Side-chain replacements in a minibinder against a BrnT family toxin

The target was a BrnT family toxin from Pseudomonadota.

Target sequence: MEIEFDSDKRDKTLTERGMDFARAGEVFAGRHFTAEDTREDYSEPRHITVGKLDGRMVVMVWTPRGEARRIISMRKANEREQARYAHRLD

Starting minibinder sequence: QNFSEFDFFVDVREFGGDEEAFMNFMRRQFRQMLRRSRGRATERDRDDFMEQFFDYKNEFDEYAERQ

The two are predicted to dock like this:
Amino acid sequence: MEIEFDSDKRDKTLTERGMDFARAGEVFAGRHFTAEDTREDYSEPRHITVGKLDGRMVVMVWTPRGEARRIISMRKANEREQARYAHRLD
Amino acid sequence: QNFSEFDFFVDVREFGGDEEAFMNFMRRQFRQMLRRSRGRATERDRDDFMEQFFDYKNEFDEYAERQ
Repeated sequence: MEIEFDSDKRDKTLTERGMDFARAGEVFAGRHFTAEDTREDYSEPRHITVGKLDGRMVVMVWTPRGEARRIISMRKANEREQARYAHRLD
Repeated sequence: QNFSEFDFFVDVREFGGDEEAFMNFMRRQFRQMLRRSRGRATERDRDDFMEQFFDYKNEFDEYAERQ
């Protein structure tokens, strides 16, 4: 599995949030769950993955690109999301 | 490993403090829930949606106050 992303967005997210899209493979390698993002009629499939990075719950949005996964966004889960979903990552 | 079909995830910062945009997005999520349930959504399903909405609305309000 290969990770892709827009380099400008990756740099901005890393600077502003301390989260590096390039480490998404670590999130996928650990305990996680994924669902299809049906919130909008997107021109291509989007997925939401909840997992962990450095022991913290993170939420990623991504889309398949062949054998790669293109990371669209990555953020820390808020406290309410952590309480609601922590059991699913045990 | 599926989560509930009525779970949804929002980064409230993407709305930039625009409450109308946030509320429009949340209304679209509610309509999608009703559509996907095909009329089978229970009172519990609607309550679960409202709990998620309330959590994100509080987070949105805190973010918007700082903008």

All structures and binding effects described here were predicted by computation, and none was measured.

The first design made the replacement R13→E in a binder loop. The starting sequence had no reliable placement on the target, so the contacts of R13 were unknown. Predicted affinity increased greatly, and this became the parent sequence. E13 formed a salt bridge with target R17, suggesting that repulsion between two arginines had given way to attraction.

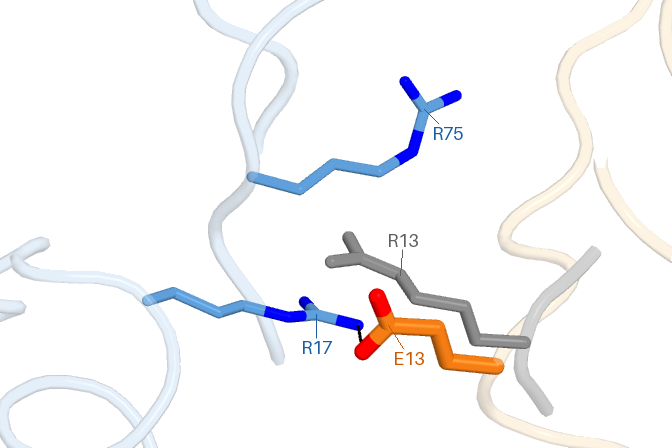
R13→E near target R17 and R75, with the old side chain gray, the new one orange and target residues blue. These views use one predicted model apiece and draw its polar contacts as dashes; only those that persist from model to model count as bonds in the text.

F9→N replaced a loop phenylalanine that packed against target I48, V50, V59 and Y85 and made a backbone hydrogen bond to target R39. The modelled interface deteriorated. N9 kept that bond, touched target R39, I48 and V59 and hydrogen-bonded to target R75, but no longer reached V50 or Y85. A small amide probably covered this hydrophobic patch less well than the ring.

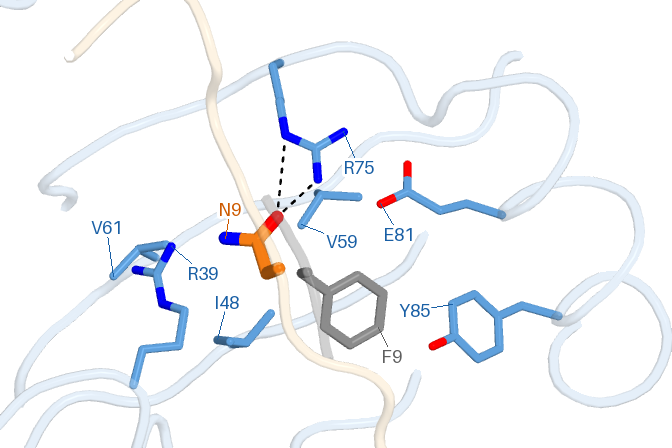
F9→N among target R39, I48, V59, R75 and Y85.

The neighboring binder residue, which made a backbone hydrogen bond to target R75, was changed by V10→E. Predicted affinity fell sharply, and no dependable complex emerged. A backbone bond alone does not explain this sensitivity, although the β-branched valine may have held the loop in shape.

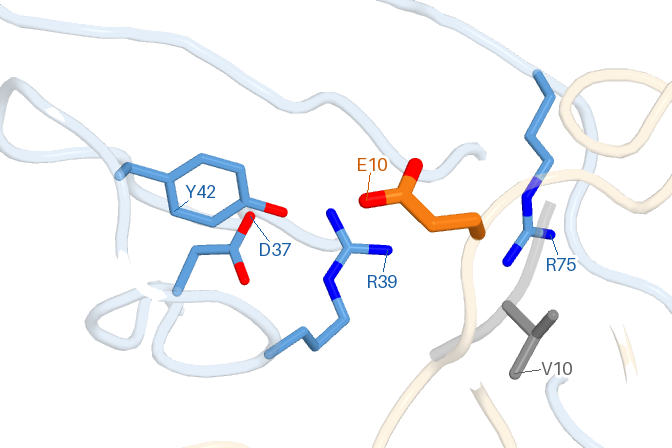
V10→E overlaid on the parent pose, near target D37, R39, Y42 and R75.

F9→D put a carboxylate in place of the ring that lay against target I48, V50, V59 and Y85. This design was predicted to bind far more weakly and could not be placed with confidence. Burying a charge among hydrophobic side chains was the likely cost.

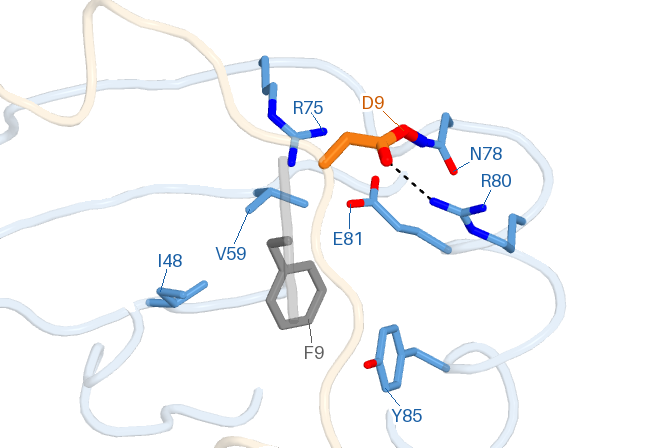
F9→D with target I48, V59, R75 and Y85.

In E13→Y, tyrosine replaced the glutamate paired with target R17. Predicted affinity decreased. Y13 packed against target K12, E16 and R17 and hydrogen-bonded to E16, but the salt bridge was gone, as was a hydrogen bond from binder D55 to target N78. The bulky ring may have shifted the binder unfavorably despite its added contacts.

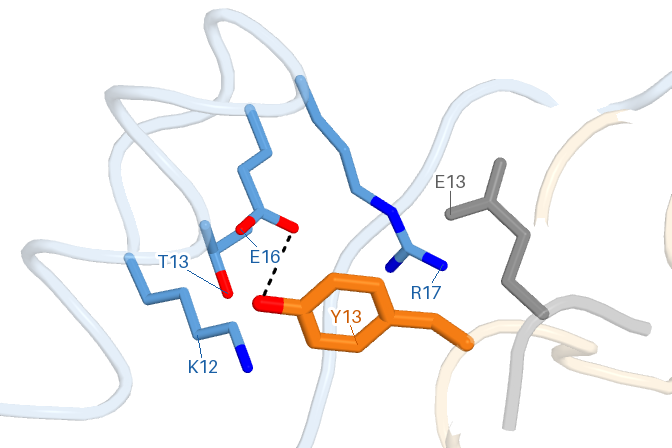
E13→Y beside target K12, E16 and R17.

The next design combined F9→D/Q32→E. In the parent sequence, F9 covered the target's hydrophobic patch, and Q32, in the first helix, hydrogen-bonded to the backbone of target T38 and R39. The modelled interface deteriorated severely, leaving no well-defined binding mode. F9→D had done the same alone, so little could be learned about Q32→E.

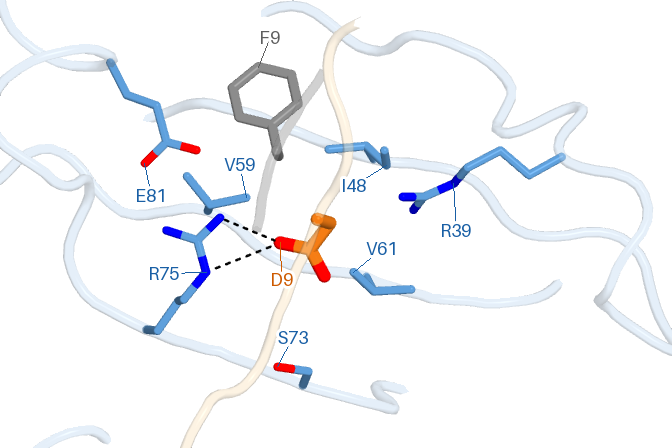
F9→D from the double replacement, with target R39, I48, V59 and R75.

F9→V/E51→D altered the same phenylalanine together with a second-helix glutamate that formed a salt bridge with target R80. Predicted affinity fell steeply, and the binder's position became uncertain. Valine may have been too small for the patch, or aspartate too short to reach the arginine, but the two effects were not separated.

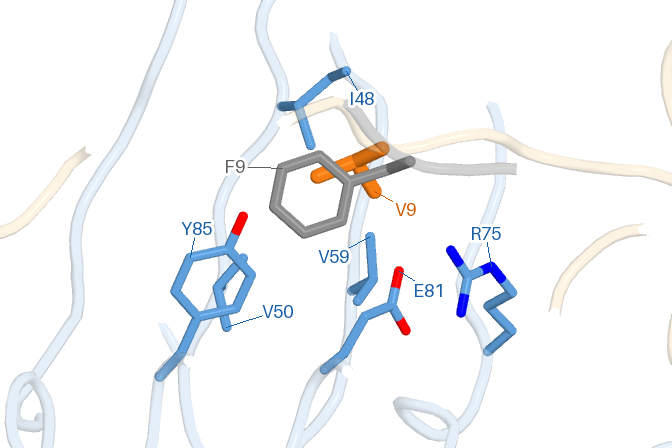
F9→V against target I48, V50, V59 and Y85.

Q29→D/Q32→T replaced two first-helix glutamines. Both hydrogen-bonded to the backbone of target R39; Q29 also packed against that residue, and Q32 also bonded to the backbone of target T38. Predicted affinity was essentially unchanged, and the parent sequence was retained. D29 formed a salt bridge with target R39, whereas T32 made no lasting contact. Elsewhere, binder F6 and E14 gained contacts with target R84 and K9, respectively, and binder D55 lost its bond to target N78. Gains and losses apparently balanced.

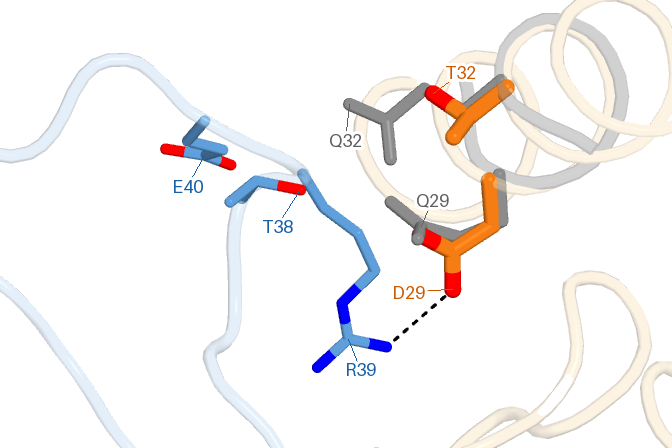
Q29→D/Q32→T alongside target T38, R39 and E40.

Q52→E added a charge at a second-helix position that only grazed target R80 and R84. The design was predicted to bind more weakly. E52 formed salt bridges with both arginines, but binder D48 lost its salt bridge to target R84, D55 its hydrogen bond to target N78, and Y56 its packing against target E81. The new acid may have drawn the arginines into an arrangement that disturbed its neighbors.

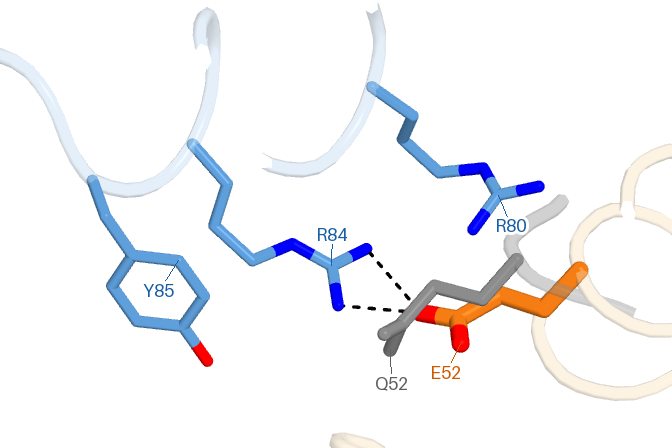
Q52→E near target R80, R84 and Y85.

One turn along that helix, Y56→A truncated a tyrosine that hydrogen-bonded to and rested against target E81. Predicted affinity fell. A56 made no persistent contact, and binder D55 lost its hydrogen bond to target N78 and its packing against target R80, although some loop contacts were gained. The tyrosine probably helped to seat this part of the helix.

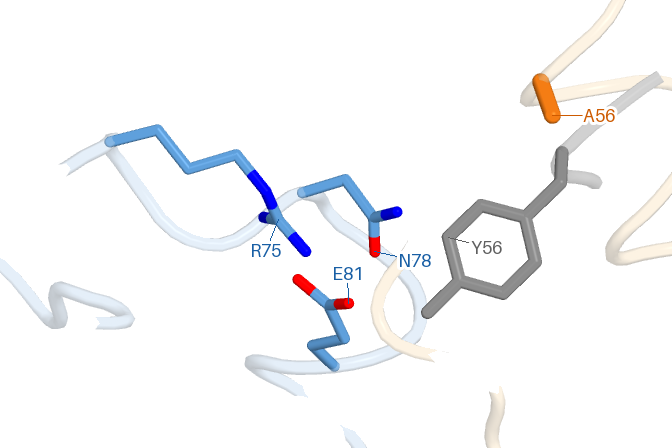
Y56→A with target R75, N78 and E81.

D11→Q changed a loop aspartate that formed a salt bridge with target R17 and packed against target R75. A large decrease in predicted affinity followed, with no reliable model of the complex. A longer, neutral side chain was presumably a poor substitute for a carboxylate near two arginines.

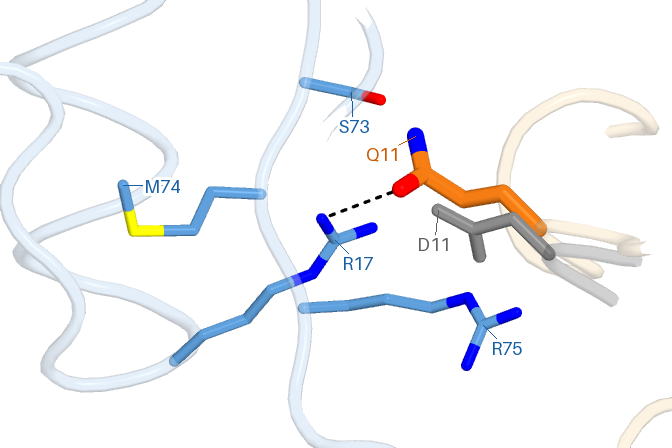
D11→Q near target R17, S73, M74 and R75.

D7→M/E13→W exchanged two loop acids for hydrophobic residues. D7 had formed a salt bridge with target R84 and both hydrogen-bonded to and packed against target Y85, while E13 had paired with target R17. The design was predicted to bind much more weakly, and its orientation was unresolved. Losing both charge pairs was a plausible cause, though neither replacement was tested alone.

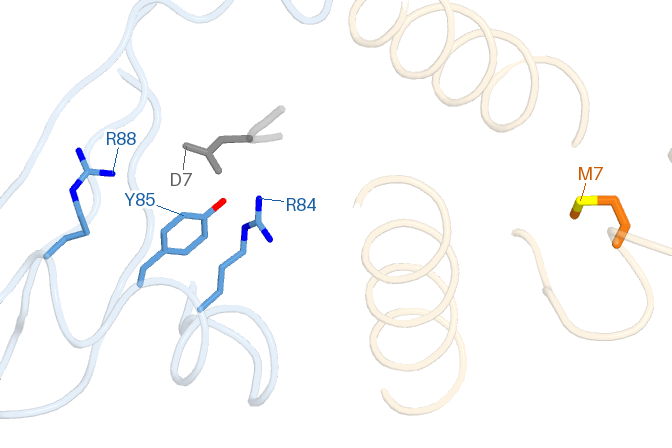
D7→M overlaid on the parent pose, near target R84, Y85 and R88.

E13→T/R36→P changed the partner of target R17 again, along with a first-helix arginine that hydrogen-bonded to target T38. Predicted affinity stayed about level, and the pair was not carried forward. T13 hydrogen-bonded to target R17, and P36 had no stable contact. A small polar residue thus seemed adequate at binder position 13, suggesting that R13→E had owed much of its effect to removal of the arginine.

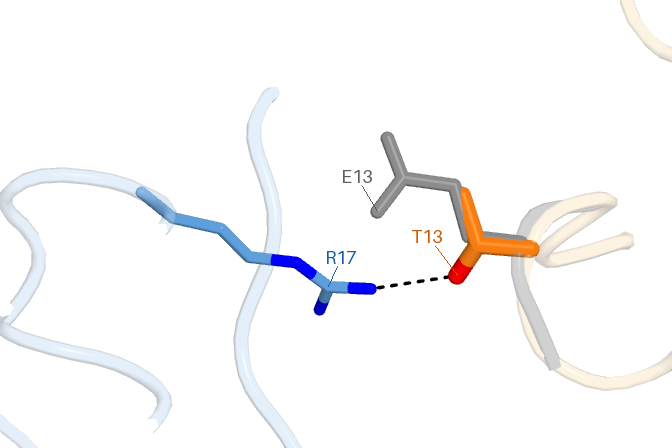
E13→T beside target R17.

R28→K/Q32→L altered two first-helix residues, of which R28 formed a salt bridge with target E40 and Q32 hydrogen-bonded to the backbone of target T38 and R39. Predicted affinity rose markedly, and the design became the parent sequence. K28 kept the salt bridge and also packed against target E40, a contact that binder F25 lost. L32 only brushed target T38 and R39. These modest changes did not explain so large a gain, which could not be credited to either replacement alone.

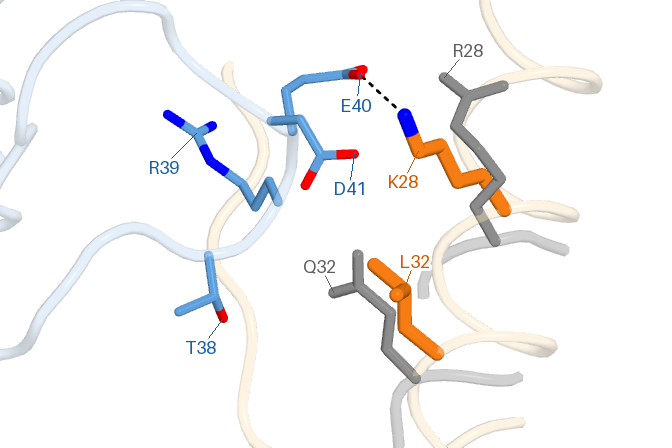
R28→K/Q32→L alongside target T38, R39, E40 and D41.

E5→D/D48→N involved a loop glutamate with no consistent target contact and a second-helix aspartate that, in this parent sequence, scarcely reached target R84. The modelled interface improved, and both replacements were carried forward. D5 still had no regular partner, and N48 remained at the fringe of target R84, so the contacts offered no explanation.

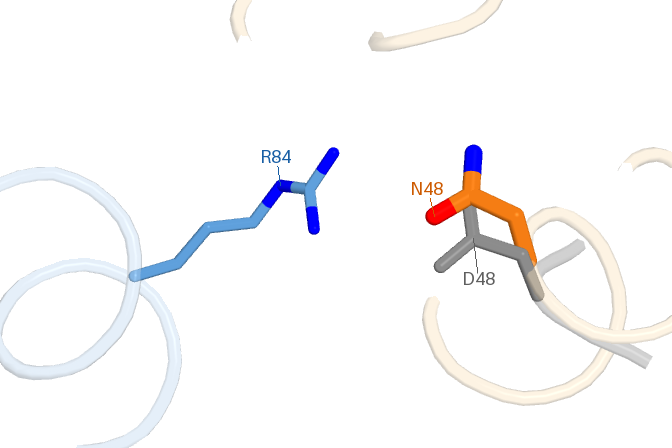
D48→N near target R84.

D7→N/F9→S replaced the aspartate that bonded to target R84 and Y85 and the phenylalanine that covered target I48, V50, V59 and Y85. Predicted affinity decreased greatly, and the binder could no longer be positioned reliably. Loss of the ring probably contributed, as every other design lacking F9 had also fared worse, but the share due to D7→N was unknown.

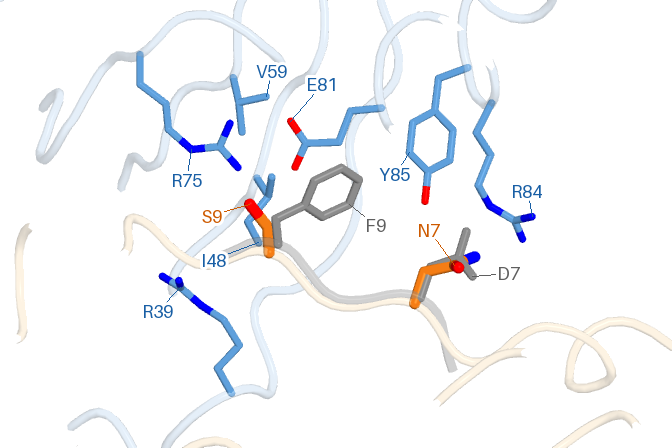
D7→N/F9→S overlaid on the parent pose, with target I48, V59, R84 and Y85.

The best design overall carried E5→D/R13→E/R28→K/Q32→L/D48→N. It had a confidently modelled interface and was predicted to bind far more tightly than the starting sequence.

Final minibinder sequence: QNFSDFDFFVDVEEFGGDEEAFMNFMRKQFRLMLRRSRGRATERDRDNFMEQFFDYKNEFDEYAERQ

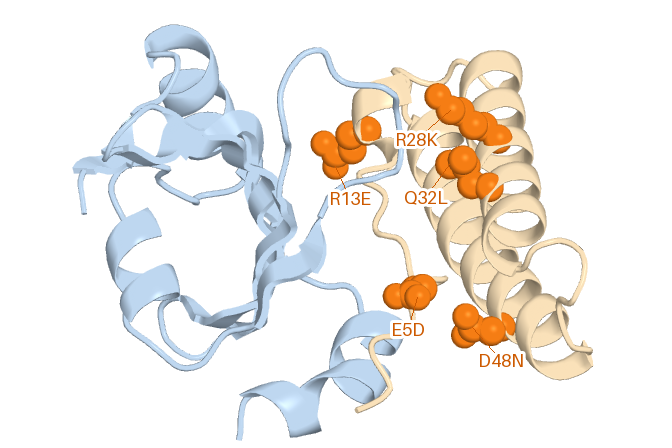
The whole final complex, with the target pale blue, the binder pale orange and side chains that differ from the start as orange spheres.

Taken together, the predictions favored a binder loop with an aromatic center and acidic flanks. Binder F9 covered target I48, V50, V59 and Y85, while F3, which was never varied, lay against target F33, A35 and Y85. Binder F9 and V10 made backbone hydrogen bonds to target R39 and R75, and aspartates at positions 7 and 11 paired with target R84 and R17, respectively. Binder position 13, also facing R17, suited glutamate and appeared to tolerate threonine.

The helices supplied mostly polar contacts. In the first, the favored combination was K28, paired with target E40, together with L32, while F25 and Q29 rested against target R39. In the second, E51, D55, Y56 and E59 engaged the target surface formed by N78, R80 and E81, with tyrosine preferred to alanine at position 56. The predictions disfavored smaller or polar residues at binder position 9, glutamate at 10, loss of the aspartate at 11, and arginine or a bulky aromatic at 13. Although the target site was rich in arginine, an extra acid at binder position 52 was also disfavored, its new salt bridges coming with the loss of existing contacts.